Scientist: The target is large ribosomal subunit protein mL53 from Cicadellidae, possibly one domain of it: MSVPFTGVVGSRSGGVISAIIKETKRLSLKPVKRIVFQFDPFVEESVHTRNFLFNITKKSLIKTNPSVIVKTNVVCDRSDPSVTFSLENGSSVLFKAKNLTTLEMFQLYNKYITSLLPKEEPVTVLKTKSEKAAQKKR

The starting minibinder is: GPEDYSFLDPSFRRMVERMIERAARKPGLSPREARAYRDFLREFIAFKLKDGYSKEEVLRFLRNIQ

The predicted pose of the binder on its target:
Amino acid sequence: MSVPFTGVVGSRSGGVISAIIKETKRLSLKPVKRIVFQFDPFVEESVHTRNFLFNITKKSLIKTNPSVIVKTNVVCDRSDPSVTFSLENGSSVLFKAKNLTTLEMFQLYNKYITSLLPKEEPVTVLKTKSEKAAQKKR
Amino acid sequence: GPEDYSFLDPSFRRMVERMIERAARKPGLSPREARAYRDFLREFIAFKLKDGYSKEEVLRFLRNIQ
Repeated sequence: MSVPFTGVVGSRSGGVISAIIKETKRLSLKPVKRIVFQFDPFVEESVHTRNFLFNITKKSLIKTNPSVIVKTNVVCDRSDPSVTFSLENGSSVLFKAKNLTTLEMFQLYNKYITSLLPKEEPVTVLKTKSEKAAQKKR
Repeated sequence: GPEDYSFLDPSFRRMVERMIERAARKPGLSPREARAYRDFLREFIAFKLKDGYSKEEVLRFLRNIQ
């Protein structure tokens, strides 16, 4: 039940680790008031939610919003893992994490929460992602 | 396990293990469930200390785990 490497979770694939790092470089917790994690550590599927918790609460990310409240509900009822974001705008986002990898959770964060950051035009944020994808095709 | 942070001063290590032991006393936990919970808490603490959080900051994170 233990992670084999201290400080580096999920290091079995360098491509996945690099992708997570790329997603977190764009990530800001500024839109988020509170994050609630719920998982059962005895359930194997919770490993991805646990890894997401470890990575999104790294010092570099918490610095983007030091006031964010992070609560972790560790359960033993074998229920499916979840992550709930309560946003500053009053809405909330729920990740039903049973079938999500850590990388997918970061991608969903950027899709649904990053889109709420102040911008001059909605296309500017999406254009930045599209520009990077187009550049990769070159 | 406890070896993950054996490099820490004994006073802090003792405090951390006491907090983990309190958390594992939840009614209705089997021995295997309690061990899984303790292992998660030890991994969490080790990860945060290696990420550069202070001892006080790590204790604050622990207070927000239920």

Colleague: All structures and outcomes here are computed predictions, with no experimental confirmation.

Scientist: The first trial is F47L/K48R. In the binder's third helix, F47 rests against target F54 and K58, while K48 hydrogen-bonds to target T57 and the backbone of F54 and T57. What does this pair do to binding?

Colleague: It greatly impairs predicted binding, leaving no reliable bound arrangement. Losing the aromatic ring or enlarging the charged group could be responsible. The starting design remains the current lead.

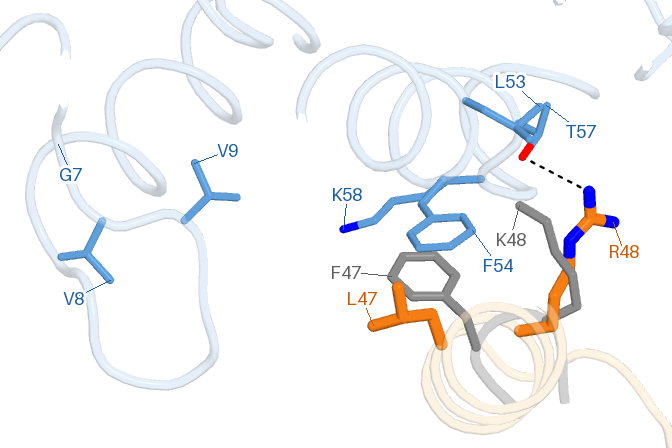
F47L/K48R near target G7, V8, V9, L53, F54, T57 and K58, with old side chains gray, new ones orange and target residues blue. These views use one predicted model apiece and draw its polar contacts as dashes; the description keeps to bonds found in a majority of the models.

Scientist: Binder R32, in the same helix, touches target F42. Is R32V better, worse or the same?

Colleague: About the same in the prediction, so it is not kept. Valine still meets F42, suggesting that this contact needs neither arginine's length nor its charge.

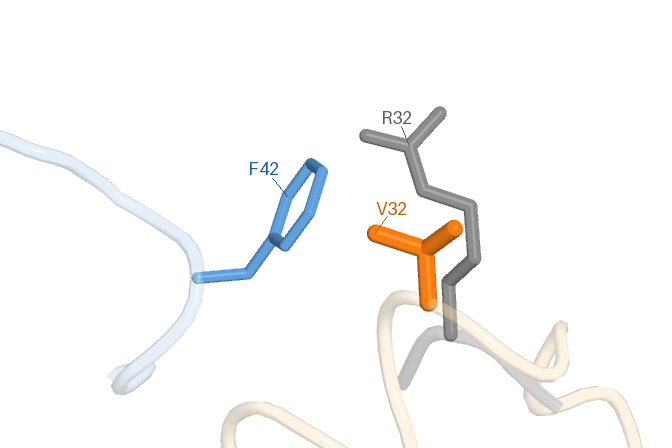
R32V beside target F42.

Scientist: Its binder neighbor E33 lies against target R78 and forms a salt bridge with it. What is the expected outcome of E33S?

Colleague: Likely much improved, and it becomes the current lead. Serine hydrogen-bonds to R78, and binder F61 gains contact with target T57. A shorter polar side chain may let the helix settle better, outweighing the lost salt bridge.

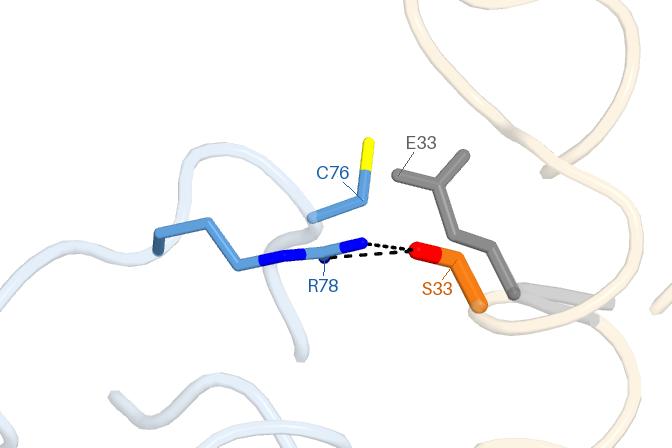
E33S with target C76 and R78.

Scientist: Binder R35, also in the third helix, has no stable target contact. Would R35Q loosen the grip?

Colleague: No, the predicted grip stays about the same. Glutamine finds no lasting partner either, which probably explains the indifference. R35 stays.

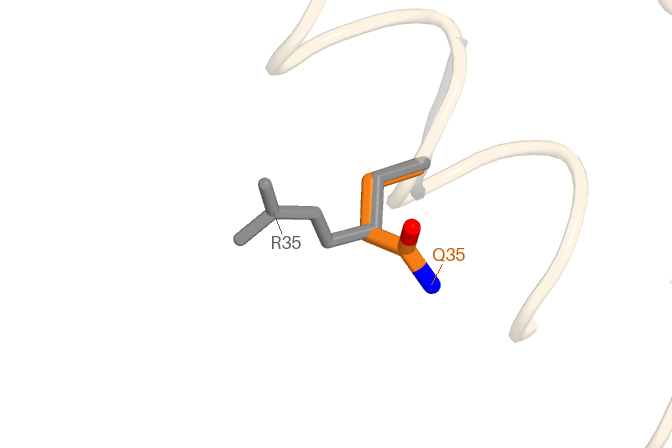
R35Q, with no target residue close enough to draw.

Scientist: Binder S33 bonds to target R78, A36 touches target P41 and F42, and F40 nestles among target F39, R50, L53, F54 and V74. Binder D51 meets target K58 and the K59 backbone. What does S33T/A36R/F40D/D51N do?

Colleague: It severely impairs predicted binding and is dropped. No trustworthy complex emerges. Putting aspartate into the largely hydrophobic surroundings of position 40 is a plausible cause, but this trial cannot separate the mutations.

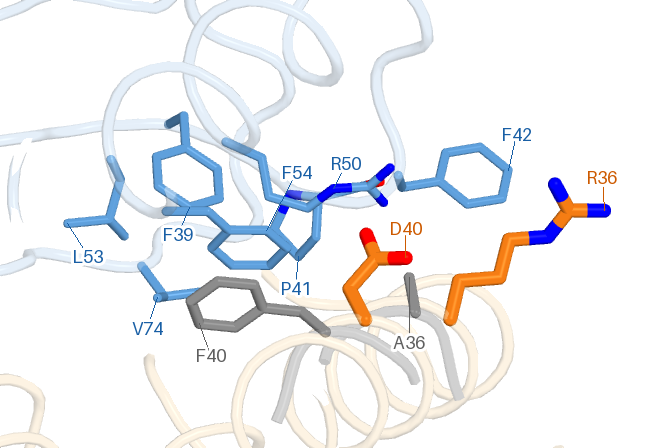
F40D and A36R, laid onto the earlier design's pose, with target F39, P41, F42, R50, L53, F54 and V74.

Scientist: Binder R32 and Y37 touch target F42 and V74 respectively, while K48 and D51 hydrogen-bond along target F54, T57 and K59. How does R32L/Y37V/K48R/D51Y compare with the current lead?

Colleague: It is predicted to be far worse and is discarded. The binder cannot be placed with confidence. K48R again appears in a poor variant, but again with other mutations, so its own effect is unknown.

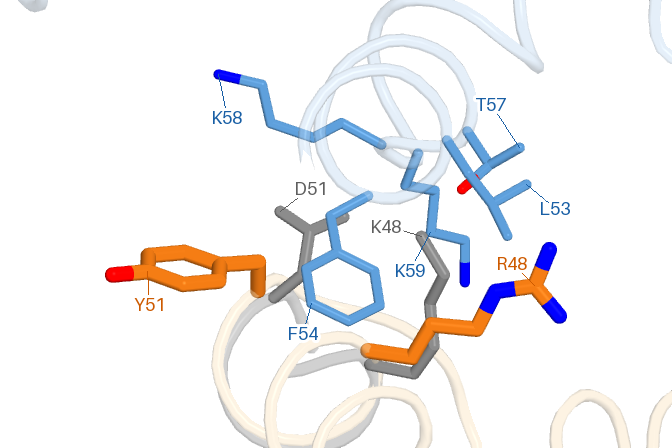
K48R and D51Y with target L53, F54, T57, K58 and K59.

Scientist: Binder Y37 leans on target V74, and G52, in the loop after the third helix, hydrogen-bonds through its backbone to target K59. What is expected of Y37N/G52S?

Colleague: Predicted binding is much impaired, so the current lead stands. Both contacts survive and binder F61 reaches target V70, but binder S33 loses its bond to target R78, and binder I65 and Q66 let go of target T72. Removing the ring or glycine's flexibility may shift the whole binder.

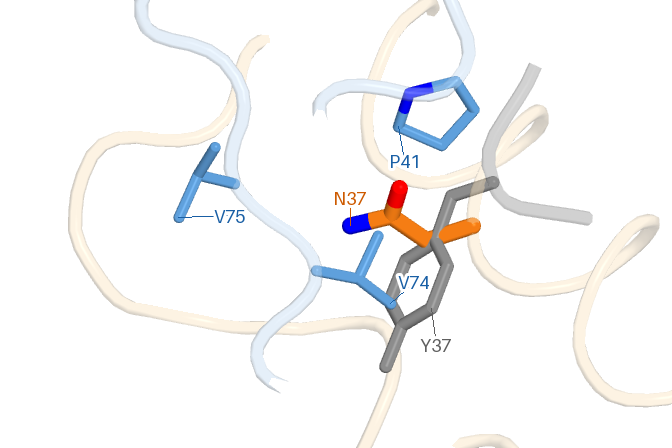
Y37N with target P41, V74 and V75.

Scientist: Binder D51 sits against target K58 and hydrogen-bonds to the K59 backbone. Would D51N alone lose grip?

Colleague: Yes, the predicted grip loosens sharply, with no dependable placement, so D51 stays. Asparagine is similar in size but neutral, suggesting that negative charge matters beside these lysines. This mutation could also be enough to explain the earlier result for S33T/A36R/F40D/D51N.

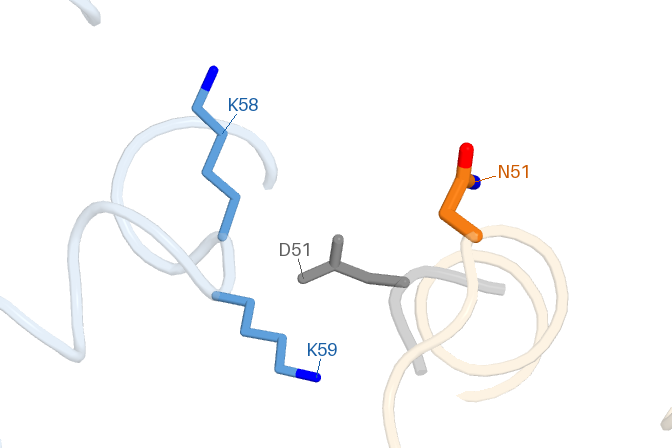
D51N with target K58 and K59.

Scientist: Binder F44, in the third helix, contacts target L53 and F54. How does F44M affect binding?

Colleague: It strongly impairs modelled binding and is not kept. Methionine retains only F54, and binder S33, A36 and F40 lose their links to target R78, F42 and V74 respectively. Binder E57 gains a salt bridge to target K59, and binder I65 gains backbone bonding to target T72. A rigid ring probably seats the helix better than a flexible chain.

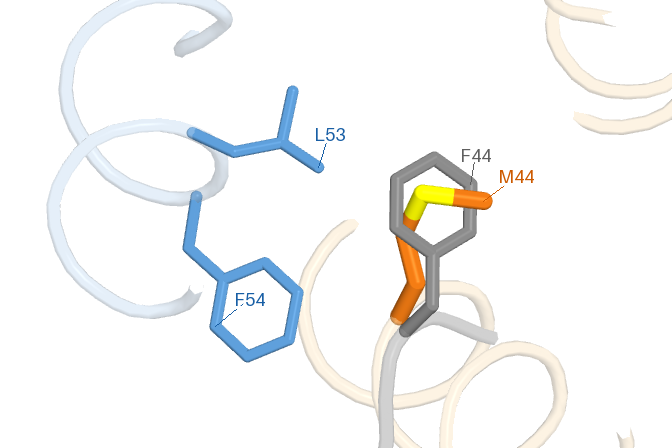
F44M with target L53 and F54.

Scientist: Next is Y37F/K48T/Y53W/N64D. Binder Y37 touches target V74, and K48 bonds to target F54 and T57. The binder's loop residue Y53 lies against target K58 and K59 and bonds to the T57 and K59 backbone, while its fourth-helix N64 pairs backbones with target T72. Better, worse or the same?

Colleague: Far worse by prediction, so none carries forward. F37 keeps its contact and W53 still reaches target T57 and K59, but T48 and D64 disengage. Binder F40, G52 and F61 also lose contacts, despite a salt bridge from binder E57 to target K59. Threonine may be too short at position 48, though it is only one suspect.

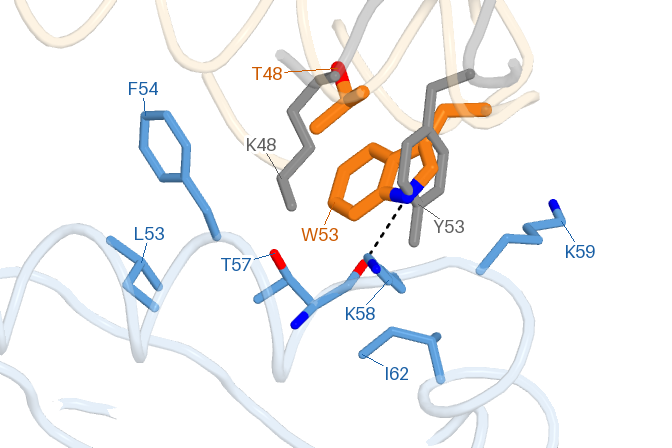
Y53W and K48T with target L53, F54, T57, K58, K59 and I62.

Scientist: P27, in the binder's second helix, only grazes target C76. What is the expected result of P27K?

Colleague: Likely impaired, so the current lead is unchanged. Lysine hydrogen-bonds to the target V74 backbone, and binder S33 and F40 gain contact with target C76 and P41 respectively. However, binder Q66 loses its backbone pairing with V74, which may be an unfavorable exchange.

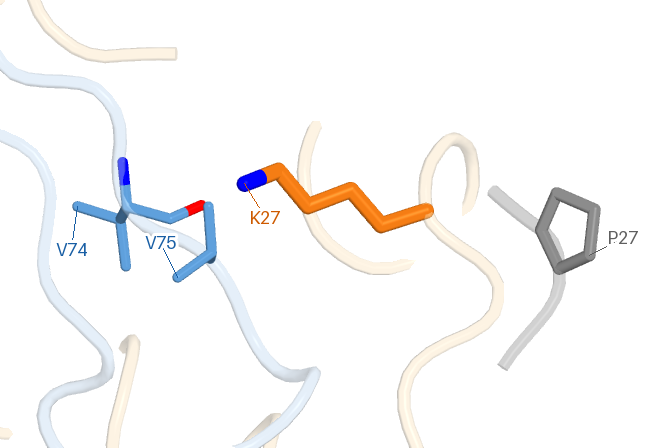
P27K with target V74 and V75, the old binder laid onto the new pose.

Scientist: Binder loop residue L29 touches target C76, F47 covers target F54 and K58, and D51 and Y53 engage the target around K58 and K59. Would L29A/F47M/D51N/Y53I weaken the hold?

Colleague: Yes, the computed hold weakens, and it is set aside. A29 keeps its contact, but M47 retains only target F54, I53 only target K59, and N51 nothing steady. Binder K26 gains target V74 and C76, while binder S33 and F40 lose their links to target R78 and V74. Losing contact with K58 plausibly hurts, though why the drop is milder than for D51N alone is unclear.

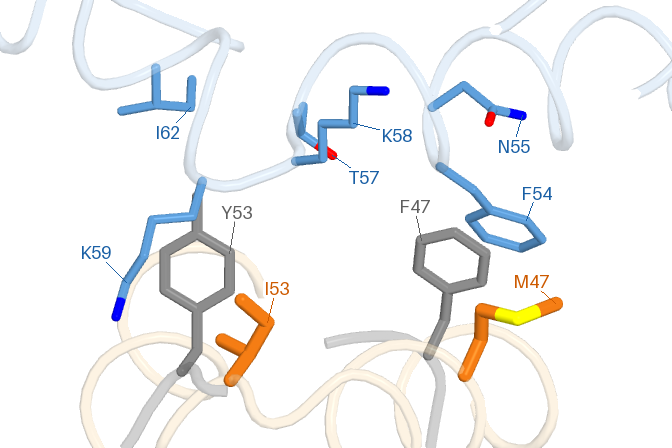
Y53I and F47M with target F54, N55, T57, K58, K59 and I62.

Scientist: Binder A36 fits against target P41 and F42. What does A36P do to binding?

Colleague: It impairs predicted binding, and alanine stays. Proline keeps both contacts, while binder K26 bonds to the target V74 backbone and binder F47 reaches target N55. The contacts do not explain the decline, but proline lacks a backbone amide hydrogen and may strain the helix.

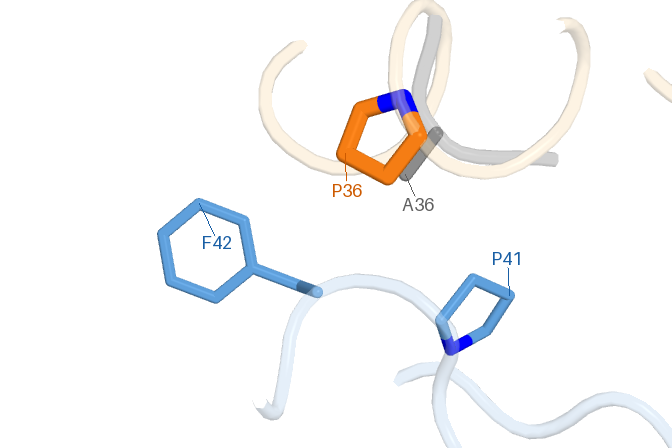
A36P with target P41 and F42.

Scientist: Binder L29 meets target C76, and K48 bonds to target F54 and T57. In the binder's fourth helix, F61 rests on target T57 and N64 pairs backbones with target T72. Is L29M/K48Q/F61M/N64G better, worse or the same?

Colleague: Better in the prediction, and all four join E33S in the current lead. M29 and G64 preserve the old contacts, Q48 bonds to target T57 and the F54 backbone, and M61 only brushes T57. Binder D51 gains a salt bridge with target K58, binder F47 reaches target N55, and binder K26 bonds to the target V74 backbone. Glutamine may help by retaining hydrogen bonds without a positive charge near the target's lysines, but no single mutation can be credited.

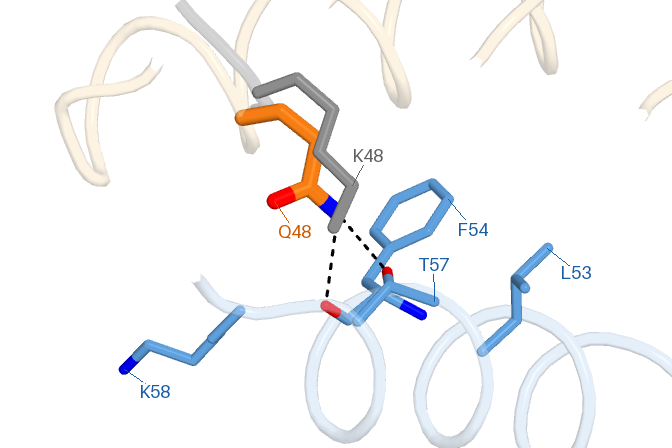
K48Q with target L53, F54, T57 and K58.

Scientist: Binder S33 still hydrogen-bonds to target R78. What is the expected outcome of S33D?

Colleague: Likely comparable to the current lead, so serine stays. Aspartate forms a salt bridge with R78 and touches target C76, but it also comes close to target D40. Repulsion between the two acids may cancel the gain.

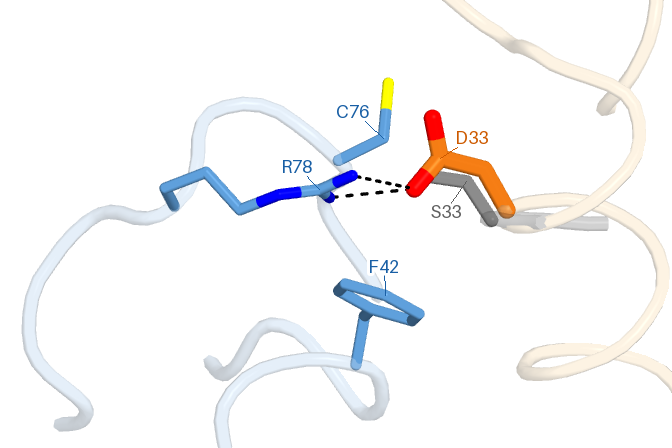
S33D with target F42, C76 and R78.

Scientist: Binder P27 and fourth-helix E57 just skim target C76 and K59 respectively. Binder F47 covers target F54, N55 and K58, and the binder's terminal Q66 pairs backbones with target T72 and V74. Would P27N/F47M/E57R/Q66D lose grip?

Colleague: Yes, the modelled grip loosens greatly, and it is dropped. N27 settles against target C76, but M47 keeps only target F54, R57 hardly reaches target I62 and P66, and D66 disengages. Binder K26 and Q48 lose bonds to the target backbone, and binder D51 loses its salt bridge. Losing the ring at 47 or the terminal pairing could each contribute.

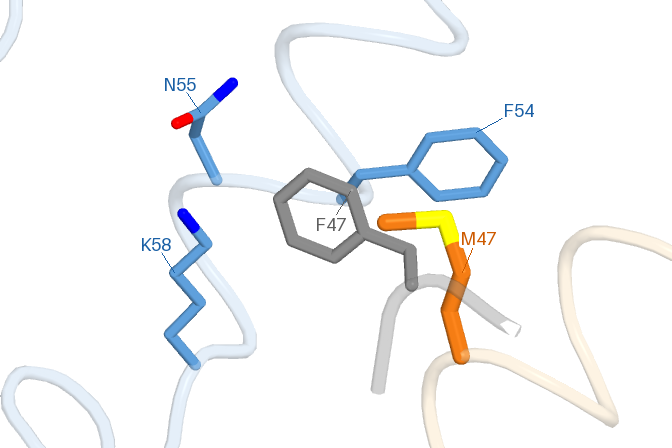
F47M with target F54, N55 and K58.

Scientist: In the binder's second helix, E17 has no lasting target contact and P27 grazes target C76. What does E17D/P27K do?

Colleague: It enhances predicted binding and becomes the current lead. D17 remains without a partner, and K27 only brushes target V74. Binder S33 gains target C76, while binder K26 loses its bond to V74. These contacts do not clearly explain the gain. P27K alone was unfavorable in the earlier lead, so E17D or the intervening mutations may change its effect. This time binder Q66 keeps its pairing with V74.

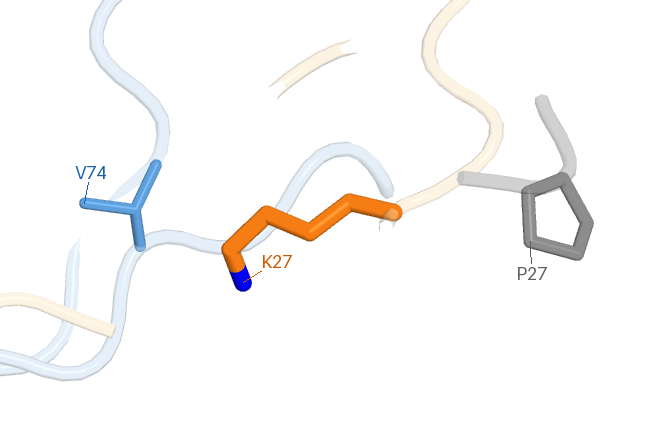
P27K with target V74, the old binder laid onto the new pose.

Scientist: Which design is best overall?

Colleague: The one carrying E17D/P27K/L29M/E33S/K48Q/F61M/N64G. It is predicted to bind far better than the start, with a confidently modelled interface: GPEDYSFLDPSFRRMVDRMIERAARKKGMSPRSARAYRDFLREFIAFQLKDGYSKEEVLRMLRGIQ

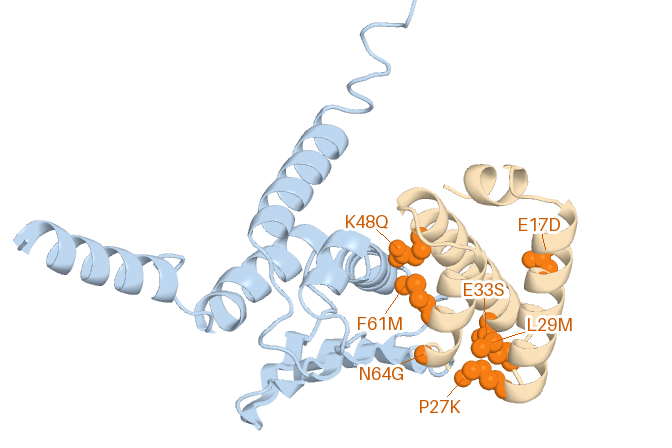
The whole final complex, with the target pale blue, the binder pale orange and side chains that differ from the start as orange spheres.

Scientist: What does this target want from a binder?

Colleague: The predictions favor a helix presenting aromatic residues, binder F40, F44 and F47, to the surface around target F54, with binder A36 against target P41 and F42 and binder Y37 on target V74. Near target T57, K58 and K59, they favor a negative charge at binder position 51, accompanied in the best design by Q48, G52 and Y53. Binder position 33 suits a short polar side chain facing target R78, serine or aspartate over glutamate, and the binder's tail pairs backbones with target T72 and V74.

Binder positions 32 and 35 tolerate the single substitutions tried. The predictions disfavor neutralizing D51, methionine at 44 and proline at 36. Removing the rings at 37, 40, 47 or 53 also looks risky, though that evidence comes only from combined mutations.